How does a small protein grip a patch of helices whose exposed side chains are mostly greasy, with charged and polar groups scattered around them? Hydrophobic surfaces need a close fit, and any polar group that loses its water needs a new partner. Here the patch belongs to a restriction endonuclease from Bacteroidales, and the binder is a nanobody.

Target sequence: MKDVCQLTDGEKKIGKGICLDAKYLRGKSSANVLNKGKFVYNGDNIILVDGENSGEVFTVPQDGYMGSTFKQLWLSSVMWKPYILAFILFYKEELRNSKRGAAIPHLNKELFYNLLIGIPPLAEQKRIACQINNLFQLIK

Starting nanobody: EVQLVESGGGLVQAGGSLRLSCAASGSTVSDKPVGWYRQAPGKQRVVVASIFINDFALYSNSVKGRFTISRDNAKNTVYLQMNSLKPEDTAVYYCWLLDPRRRLYWGQGTQVTVSS

Predicted complex (target, then binder):
Amino acid sequence: MKDVCQLTDGEKKIGKGICLDAKYLRGKSSANVLNKGKFVYNGDNIILVDGENSGEVFTVPQDGYMGSTFKQLWLSSVMWKPYILAFILFYKEELRNSKRGAAIPHLNKELFYNLLIGIPPLAEQKRIACQINNLFQLIK
Amino acid sequence: EVQLVESGGGLVQAGGSLRLSCAASGSTVSDKPVGWYRQAPGKQRVVVASIFINDFALYSNSVKGRFTISRDNAKNTVYLQMNSLKPEDTAVYYCWLLDPRRRLYWGQGTQVTVSS
């Protein structure tokens, strides 16, 4: 798993940049400007690791500082992004580990790295991803 | 029409084993995604085991290593071998089949009860 998919912290950087928090990325707010933080670039993938929507993945739409509830999701070029997203969907409830107490969900990183994901040829990745998505759309 | 009939459920002590069967008619299990989901009282449905294209099997993490899904194409039957059963495995188990027209079928379910 770690050879093809990792949770990373982006680039520590100083300088003016926008804050890519979840509300902004969903179109629910204007961006704030920050002067330092953990920087990510247009086209990078980031994943929520804290909060009710832990496991949600965004494609970074512009350079900026990722919000504190994110980790950068690095994917090897041999992985088709929707294939990984289908596994995240399949394991969604188990990955969204709700511990006792306040019940604030967070991503189960141990399970994330221990997922057994085969790396078939691209055409098979596409078909498996489609079947998983169809199952979860219909089973609700 | 497609019908799925689950059987093999029952009462078993923790640590025990059961084998569930799912006899299919009106569709073939050999060339379609098939699997099992379970539902405990007051809980949401949970997909526990699936076979996708080219016999690509996926299991929920809670059952991985303990449950094994298989199919017998000649008998048009799907199986779930359940070992090392725990009380939290108590649920109604449903076999499902996803056909090419994006229709999901499931049967009446079979009750599995695991006592401590």

All structures and changes in binding described here are computer predictions, with no laboratory measurement behind them. Residues are numbered sequentially along each chain, not by an antibody scheme. Each variant carries substitutions in the parent, meaning the best nanobody so far.

Q: In the binder's CDR2 loop, Phe52 rests against the target's Gln131, Ile132 and Leu135, and Asn54 hydrogen-bonds to target Glu124. Leu98 in CDR3 only grazes the target. What do F52W, N54S and L98I do together?

A: Predicted affinity decreases sharply, and the nanobody can no longer be placed reliably. Tryptophan may be too large for the space phenylalanine fills, though the other substitutions could contribute.

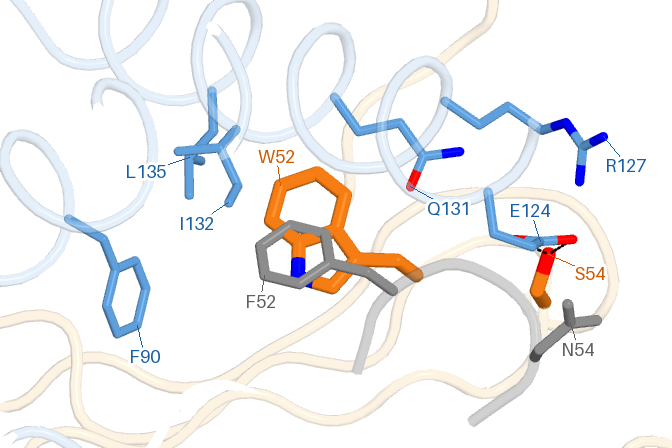
F52W and N54S near target Glu124, Gln131, Ile132 and Leu135, with old side chains in gray, new ones in orange and target residues in blue. Here and below, any dashes link polar atoms that lie close in one sampled model; the text goes by what most predictions agree on, which may be fewer bonds.

Q: The binder's Leu58, in CDR2, lies against target Phe87 and Phe90, while its CDR3 residue Arg103 brushes target Leu138. What follows from L58V with R103L?

A: The pair is predicted to be deleterious, and no dependable binding mode emerges. The shorter valine may fall short of the two aromatic rings.

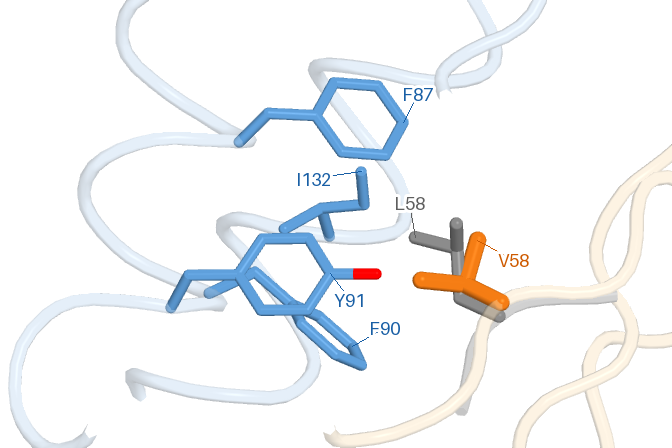
L58V beside target Phe87, Phe90, Tyr91 and Ile132.

Q: Phe56 in CDR2 contacts target Phe87 and Ile128. What if F56P is combined with N54G, which removes the side chain bonded to target Glu124, and L98F at the edge of the interface?

A: This variant is expected to be a much weaker binder. Its placement is uncertain, but proline is a reasonable suspect, since it removes an aromatic ring and constrains the loop backbone.

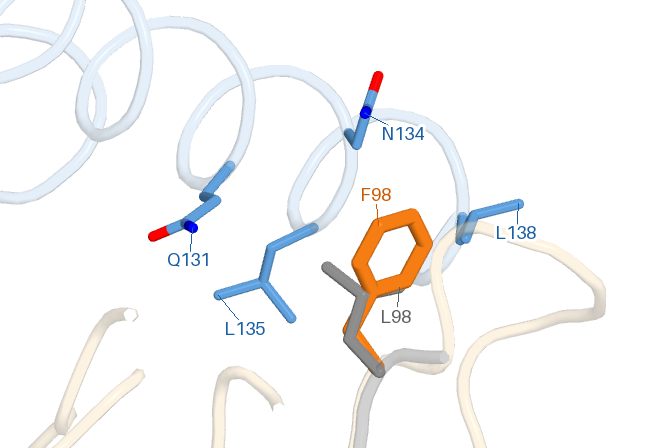
L98F with target Gln131, Asn134, Leu135 and Leu138.

Q: Pro33 in CDR1 touches target Gln131, and Arg102 in CDR3 hydrogen-bonds to target Gln137. How does a variant with P33V and R102L fare?

A: The modelled interface deteriorates severely, leaving no trustworthy arrangement to inspect. The cause could be the loss of proline's rigidity, of the hydrogen bond, or of both.

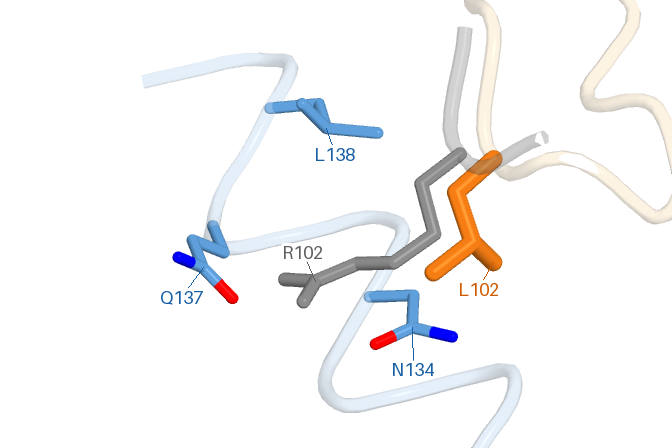
R102L, superimposed on the parent's pose, near target Asn134, Gln137 and Leu138.

Q: Leu104 in CDR3 nestles among target Leu135, Leu138 and Ile139. What happens when L104R accompanies F52L, which replaces the ring lying on target Gln131, Ile132 and Leu135?

A: Together they are predicted to diminish binding greatly. No convincing complex forms, plausibly because a charge enters a hydrophobic cluster while position 52 covers less surface.

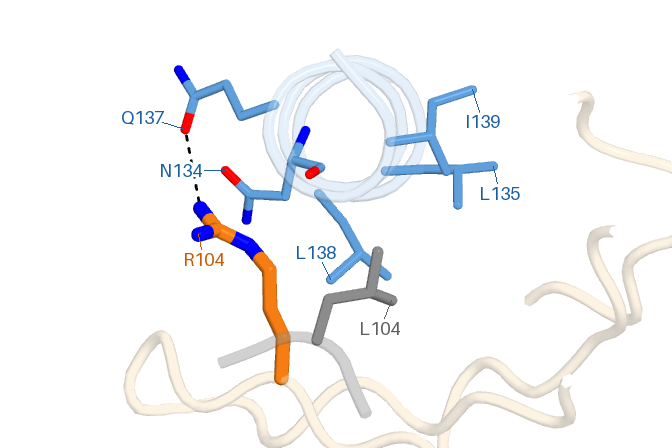
L104R among target Leu135, Leu138 and Ile139.

Q: Suppose the same binder leucine undergoes L104E, along with L58M beside target Phe87 and Phe90 and L98F at the lightly touching edge. What is the result?

A: Predicted affinity again decreases steeply, with no reliable pose. Variants with either charge at position 104 have now lost ground, which suggests that this spot prefers a nonpolar side chain.

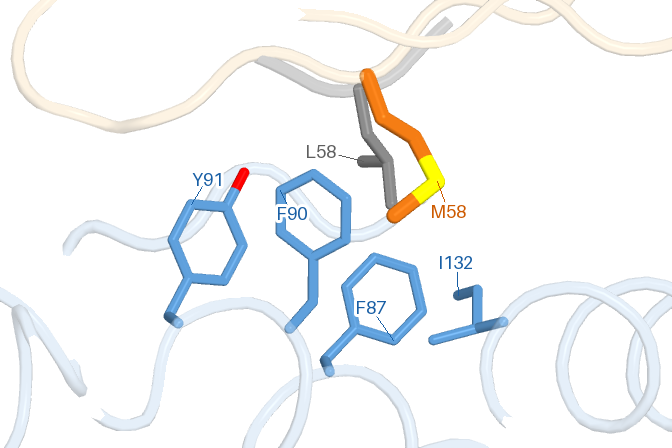
L58M, overlaid on the parent's pose, with target Phe87, Phe90, Tyr91 and Ile132.

Q: Ile53 in CDR2 leans on target Arg127, Ile128 and Gln131, and its backbone bonds to that glutamine. Its neighbour Asn54 bonds to target Glu124. What comes of I53H with N54G?

A: The modelled interface improves, and this variant becomes the parent. His53 keeps the backbone bond and lies against target Glu124 and Arg127, while Gly54 makes no lasting contact. A polar ring may suit this charged rim better than isoleucine does, and glycine may ease the turn of the loop, but their effects cannot be separated.

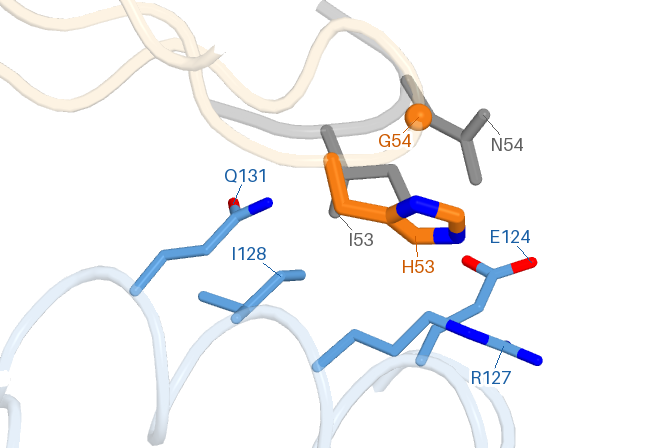
I53H and N54G beside target Glu124, Arg127, Ile128 and Gln131.

Q: In this parent, Phe52 contacts target Phe90, Ile128, Gln131, Ile132 and Leu135. The binder's Leu58 meets target Phe87, Phe90 and Tyr91, and its Leu104 sits in the same cluster as before. What do F52K, L58A and L104M bring?

A: The variant is expected to be a weaker binder. It docks differently, with Lys52 forming salt bridges to target Glu93 and Glu94, Ala58 hardly reaching the target, and Met104 lying on target Gln131 and Leu135. The new charge pairs apparently do not repay the lost hydrophobic fit.

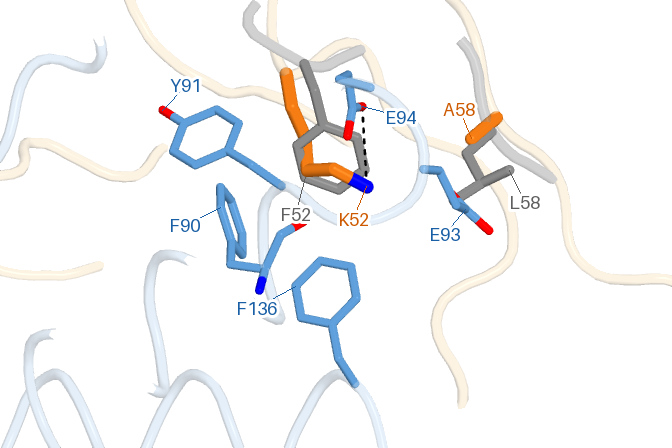
F52K and L58A, with the parent laid onto the variant's pose, near target Phe90, Tyr91, Glu93 and Glu94.

Q: Ser50 in CDR2 skims target Phe90 and Leu135. In CDR3, Arg102 bonds to target Asn134 and Gln137, and Leu104 contacts target Leu135, Leu138 and Ile139. How do S50F, R102T and L104W change things?

A: They are predicted to be strongly deleterious. Phe50 reaches target Leu135, but the binder's Val47 and Trp96 lose hold of that residue. Thr102 has no steady partner, and Trp104 keeps only Leu138 of the target cluster. The bulky rings probably disrupt a snug fit, despite some new contacts elsewhere.

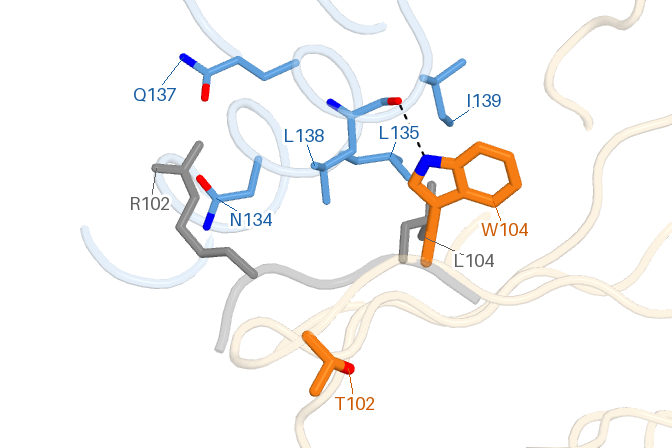
L104W and R102T with target Asn134, Leu135, Gln137, Leu138 and Ile139.

Q: The binder's Phe56 touches target Phe87 and Ile128, its Leu58 lies on the target's aromatic patch, and its Arg102 bonds to target Asn134 and Gln137. What about F56Y, L58M and R102P?

A: Predicted affinity increases, and all three are carried forward. Tyr56 stays on target Ile128 and adds hydrogen bonds to target Tyr83 and the backbone of Gly118. Met58 keeps the aromatic contacts and extends to target Ile132, while Pro102 settles against target Asn134 and Leu138. The added hydroxyl and the flexible methionine plausibly extend the fit, though no one substitution can claim the gain.

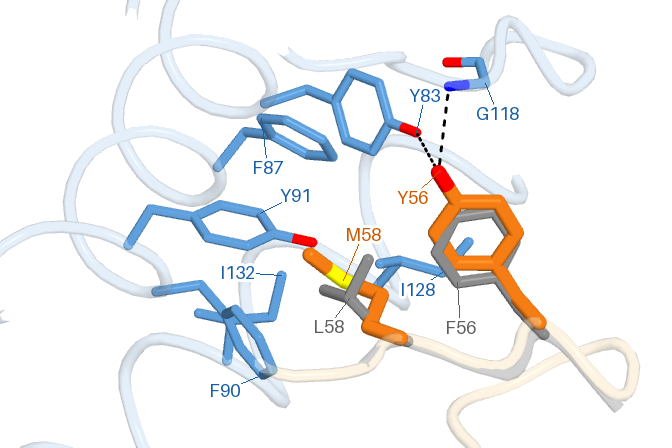
F56Y and L58M with target Tyr83, Phe87, Phe90, Gly118 and Ile132.

Q: With the binder's Tyr56 bonded to target Tyr83 and Gly118, and its Phe52 amid the hydrophobic patch, what is the effect of F52L and Y56W?

A: The modelled interface deteriorates markedly. Leu52 retains only target Gln131 and Ile132, and Trp56 touches target Ile128 without tyrosine's hydrogen bonds. Hydrophobic character alone seems insufficient when shape and polar partners are lost.

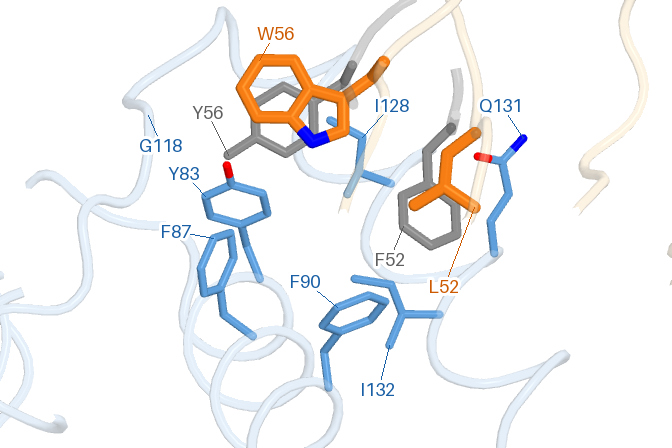
F52L and Y56W near target Tyr83, Phe90, Gly118, Ile128 and Ile132.

Q: Val34 in CDR1 has no steady target contact. The binder's His53 lies on target Glu124 and Arg127, and its Leu98 now rests on target Gln131 and Asn134. What do V34M, H53S and L98N yield?

A: The combination is predicted to diminish binding substantially. Ser53 gains hydrogen bonds to target Glu124 and Arg127, but Asn98 makes only glancing contact, and framework residues Tyr37 and Arg45 let go of target Ile139. Position 34 usually points into a nanobody's core, so a longer side chain there might distort the binding face.

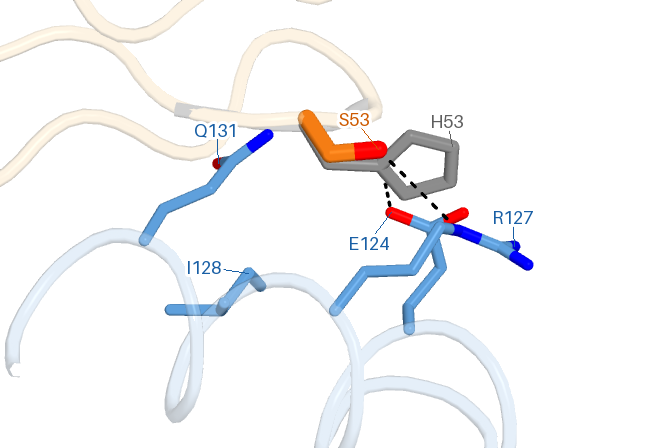
H53S beside target Glu124, Arg127, Ile128 and Gln131.

Q: In CDR2, Ser50 lightly touches target Phe90 and Leu135, Tyr56 bonds to target Tyr83 and Gly118, and the Tyr59 backbone bonds to target Tyr91. Where do S50N, Y56Q and Y59L lead?

A: Predicted affinity decreases by a wide margin. Asn50 meets target Phe90 and Leu59 preserves the backbone bond, but Gln56 lacks tyrosine's hydrogen bonds. Framework contacts with target Leu135, Phe136 and Ile139 are also lost. Glutamine may be too short and flexible to stand in for the phenol ring.

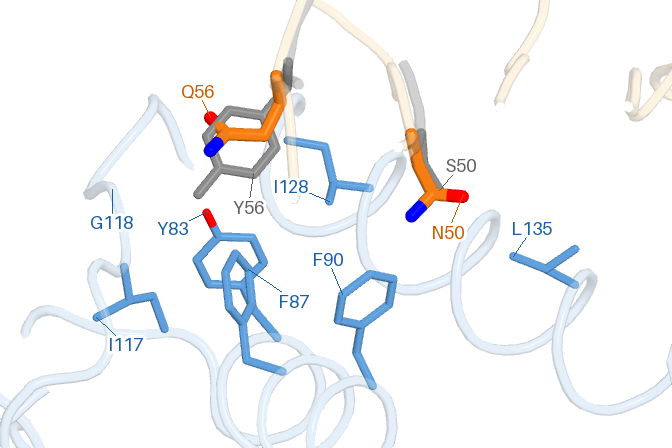
Y56Q and S50N with target Tyr83, Phe90, Gly118, Ile128 and Leu135.

Q: Lys32 in CDR1 has no steady partner on the target. What if K32N joins H53S, next to target Glu124 and Arg127, and L98N, which replaces the leucine on target Gln131 and Asn134?

A: This set is predicted to boost binding and gives the new parent. Ser53 hydrogen-bonds to both charged target residues, the Gly54 backbone gains a bond to target Glu124, and Asn98 only skims the surface. The framework keeps its hold on target Ile139. Since H53S and L98N also appeared with V34M, either that methionine is harmful, K32N is helpful, or both. Neither position contacts the target steadily, so the contacts cannot settle the matter.

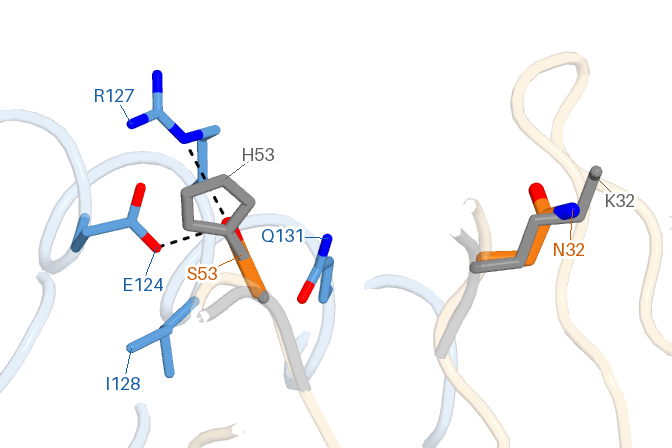
H53S and K32N, shown with target Glu124, Arg127, Ile128 and Gln131.

Q: The binder's Phe52 still spans target Phe90, Ile128, Gln131, Ile132 and Leu135, and its Tyr59 backbone bonds to target Tyr91. How do F52S and Y59T perform?

A: The variant is expected to be a far weaker binder, and its position on the target is unresolved. Serine probably leaves a gap where the ring lay, although Y59T may add to the loss.

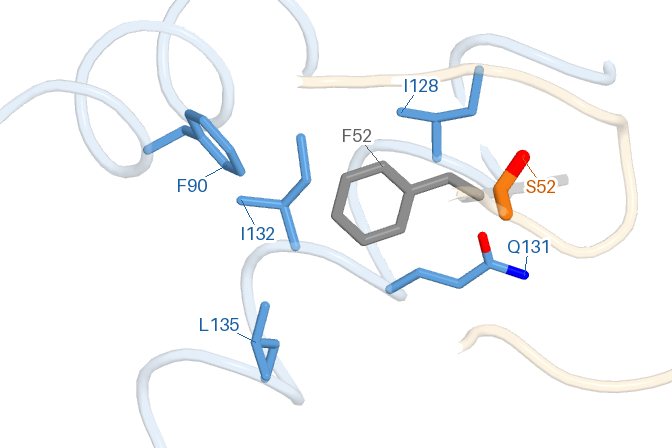
F52S, superimposed on the parent's pose, with target Phe90, Ile128, Gln131, Ile132 and Leu135.

The best design overall carries K32N, I53S, N54G, F56Y, L58M, L98N and R102P relative to the start. Its interface is modelled with confidence, and it is expected to be a much stronger binder than the starting nanobody.

Final nanobody: EVQLVESGGGLVQAGGSLRLSCAASGSTVSDNPVGWYRQAPGKQRVVVASIFSGDYAMYSNSVKGRFTISRDNAKNTVYLQMNSLKPEDTAVYYCWLNDPRPRLYWGQGTQVTVSS

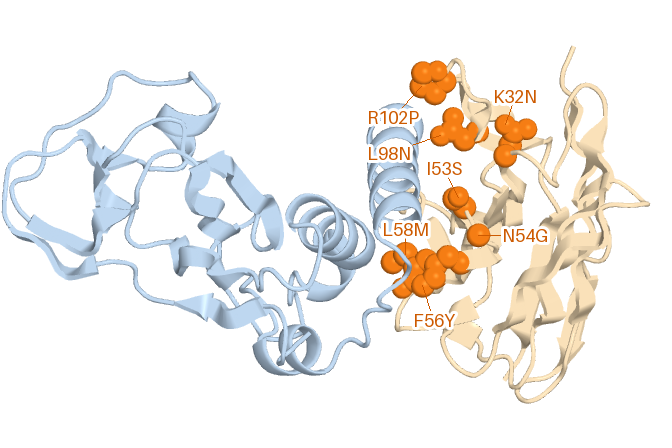
The final complex, with the target in pale blue, the binder in pale orange and the side chains that differ from the start as orange spheres.

The predictions favor a hydrophobic centre built on the binder's Phe52 and Leu104, supported by Val47, Met58 and Trp96. Together these cover the target's aromatic patch and its helical face from Ile128 to Ile139. Around that centre they favor well-placed polar groups: tyrosine at 56 to reach target Tyr83 and Gly118, and serine or histidine at 53, followed by glycine, beside target Glu124 and Arg127. Proline at 102 fits against target Asn134 and Leu138. The framework also takes part, with Tyr37 and Arg45 holding target Ile139, and Asn61 and Ser62 bonding to target Glu94.

Because substitutions always came in groups, the cautions are inferences. The predictions argue against replacing Phe52, putting a charge or a bulky ring at 104, shortening the side chain at 58, or giving up tyrosine's hydrogen bonds at 56.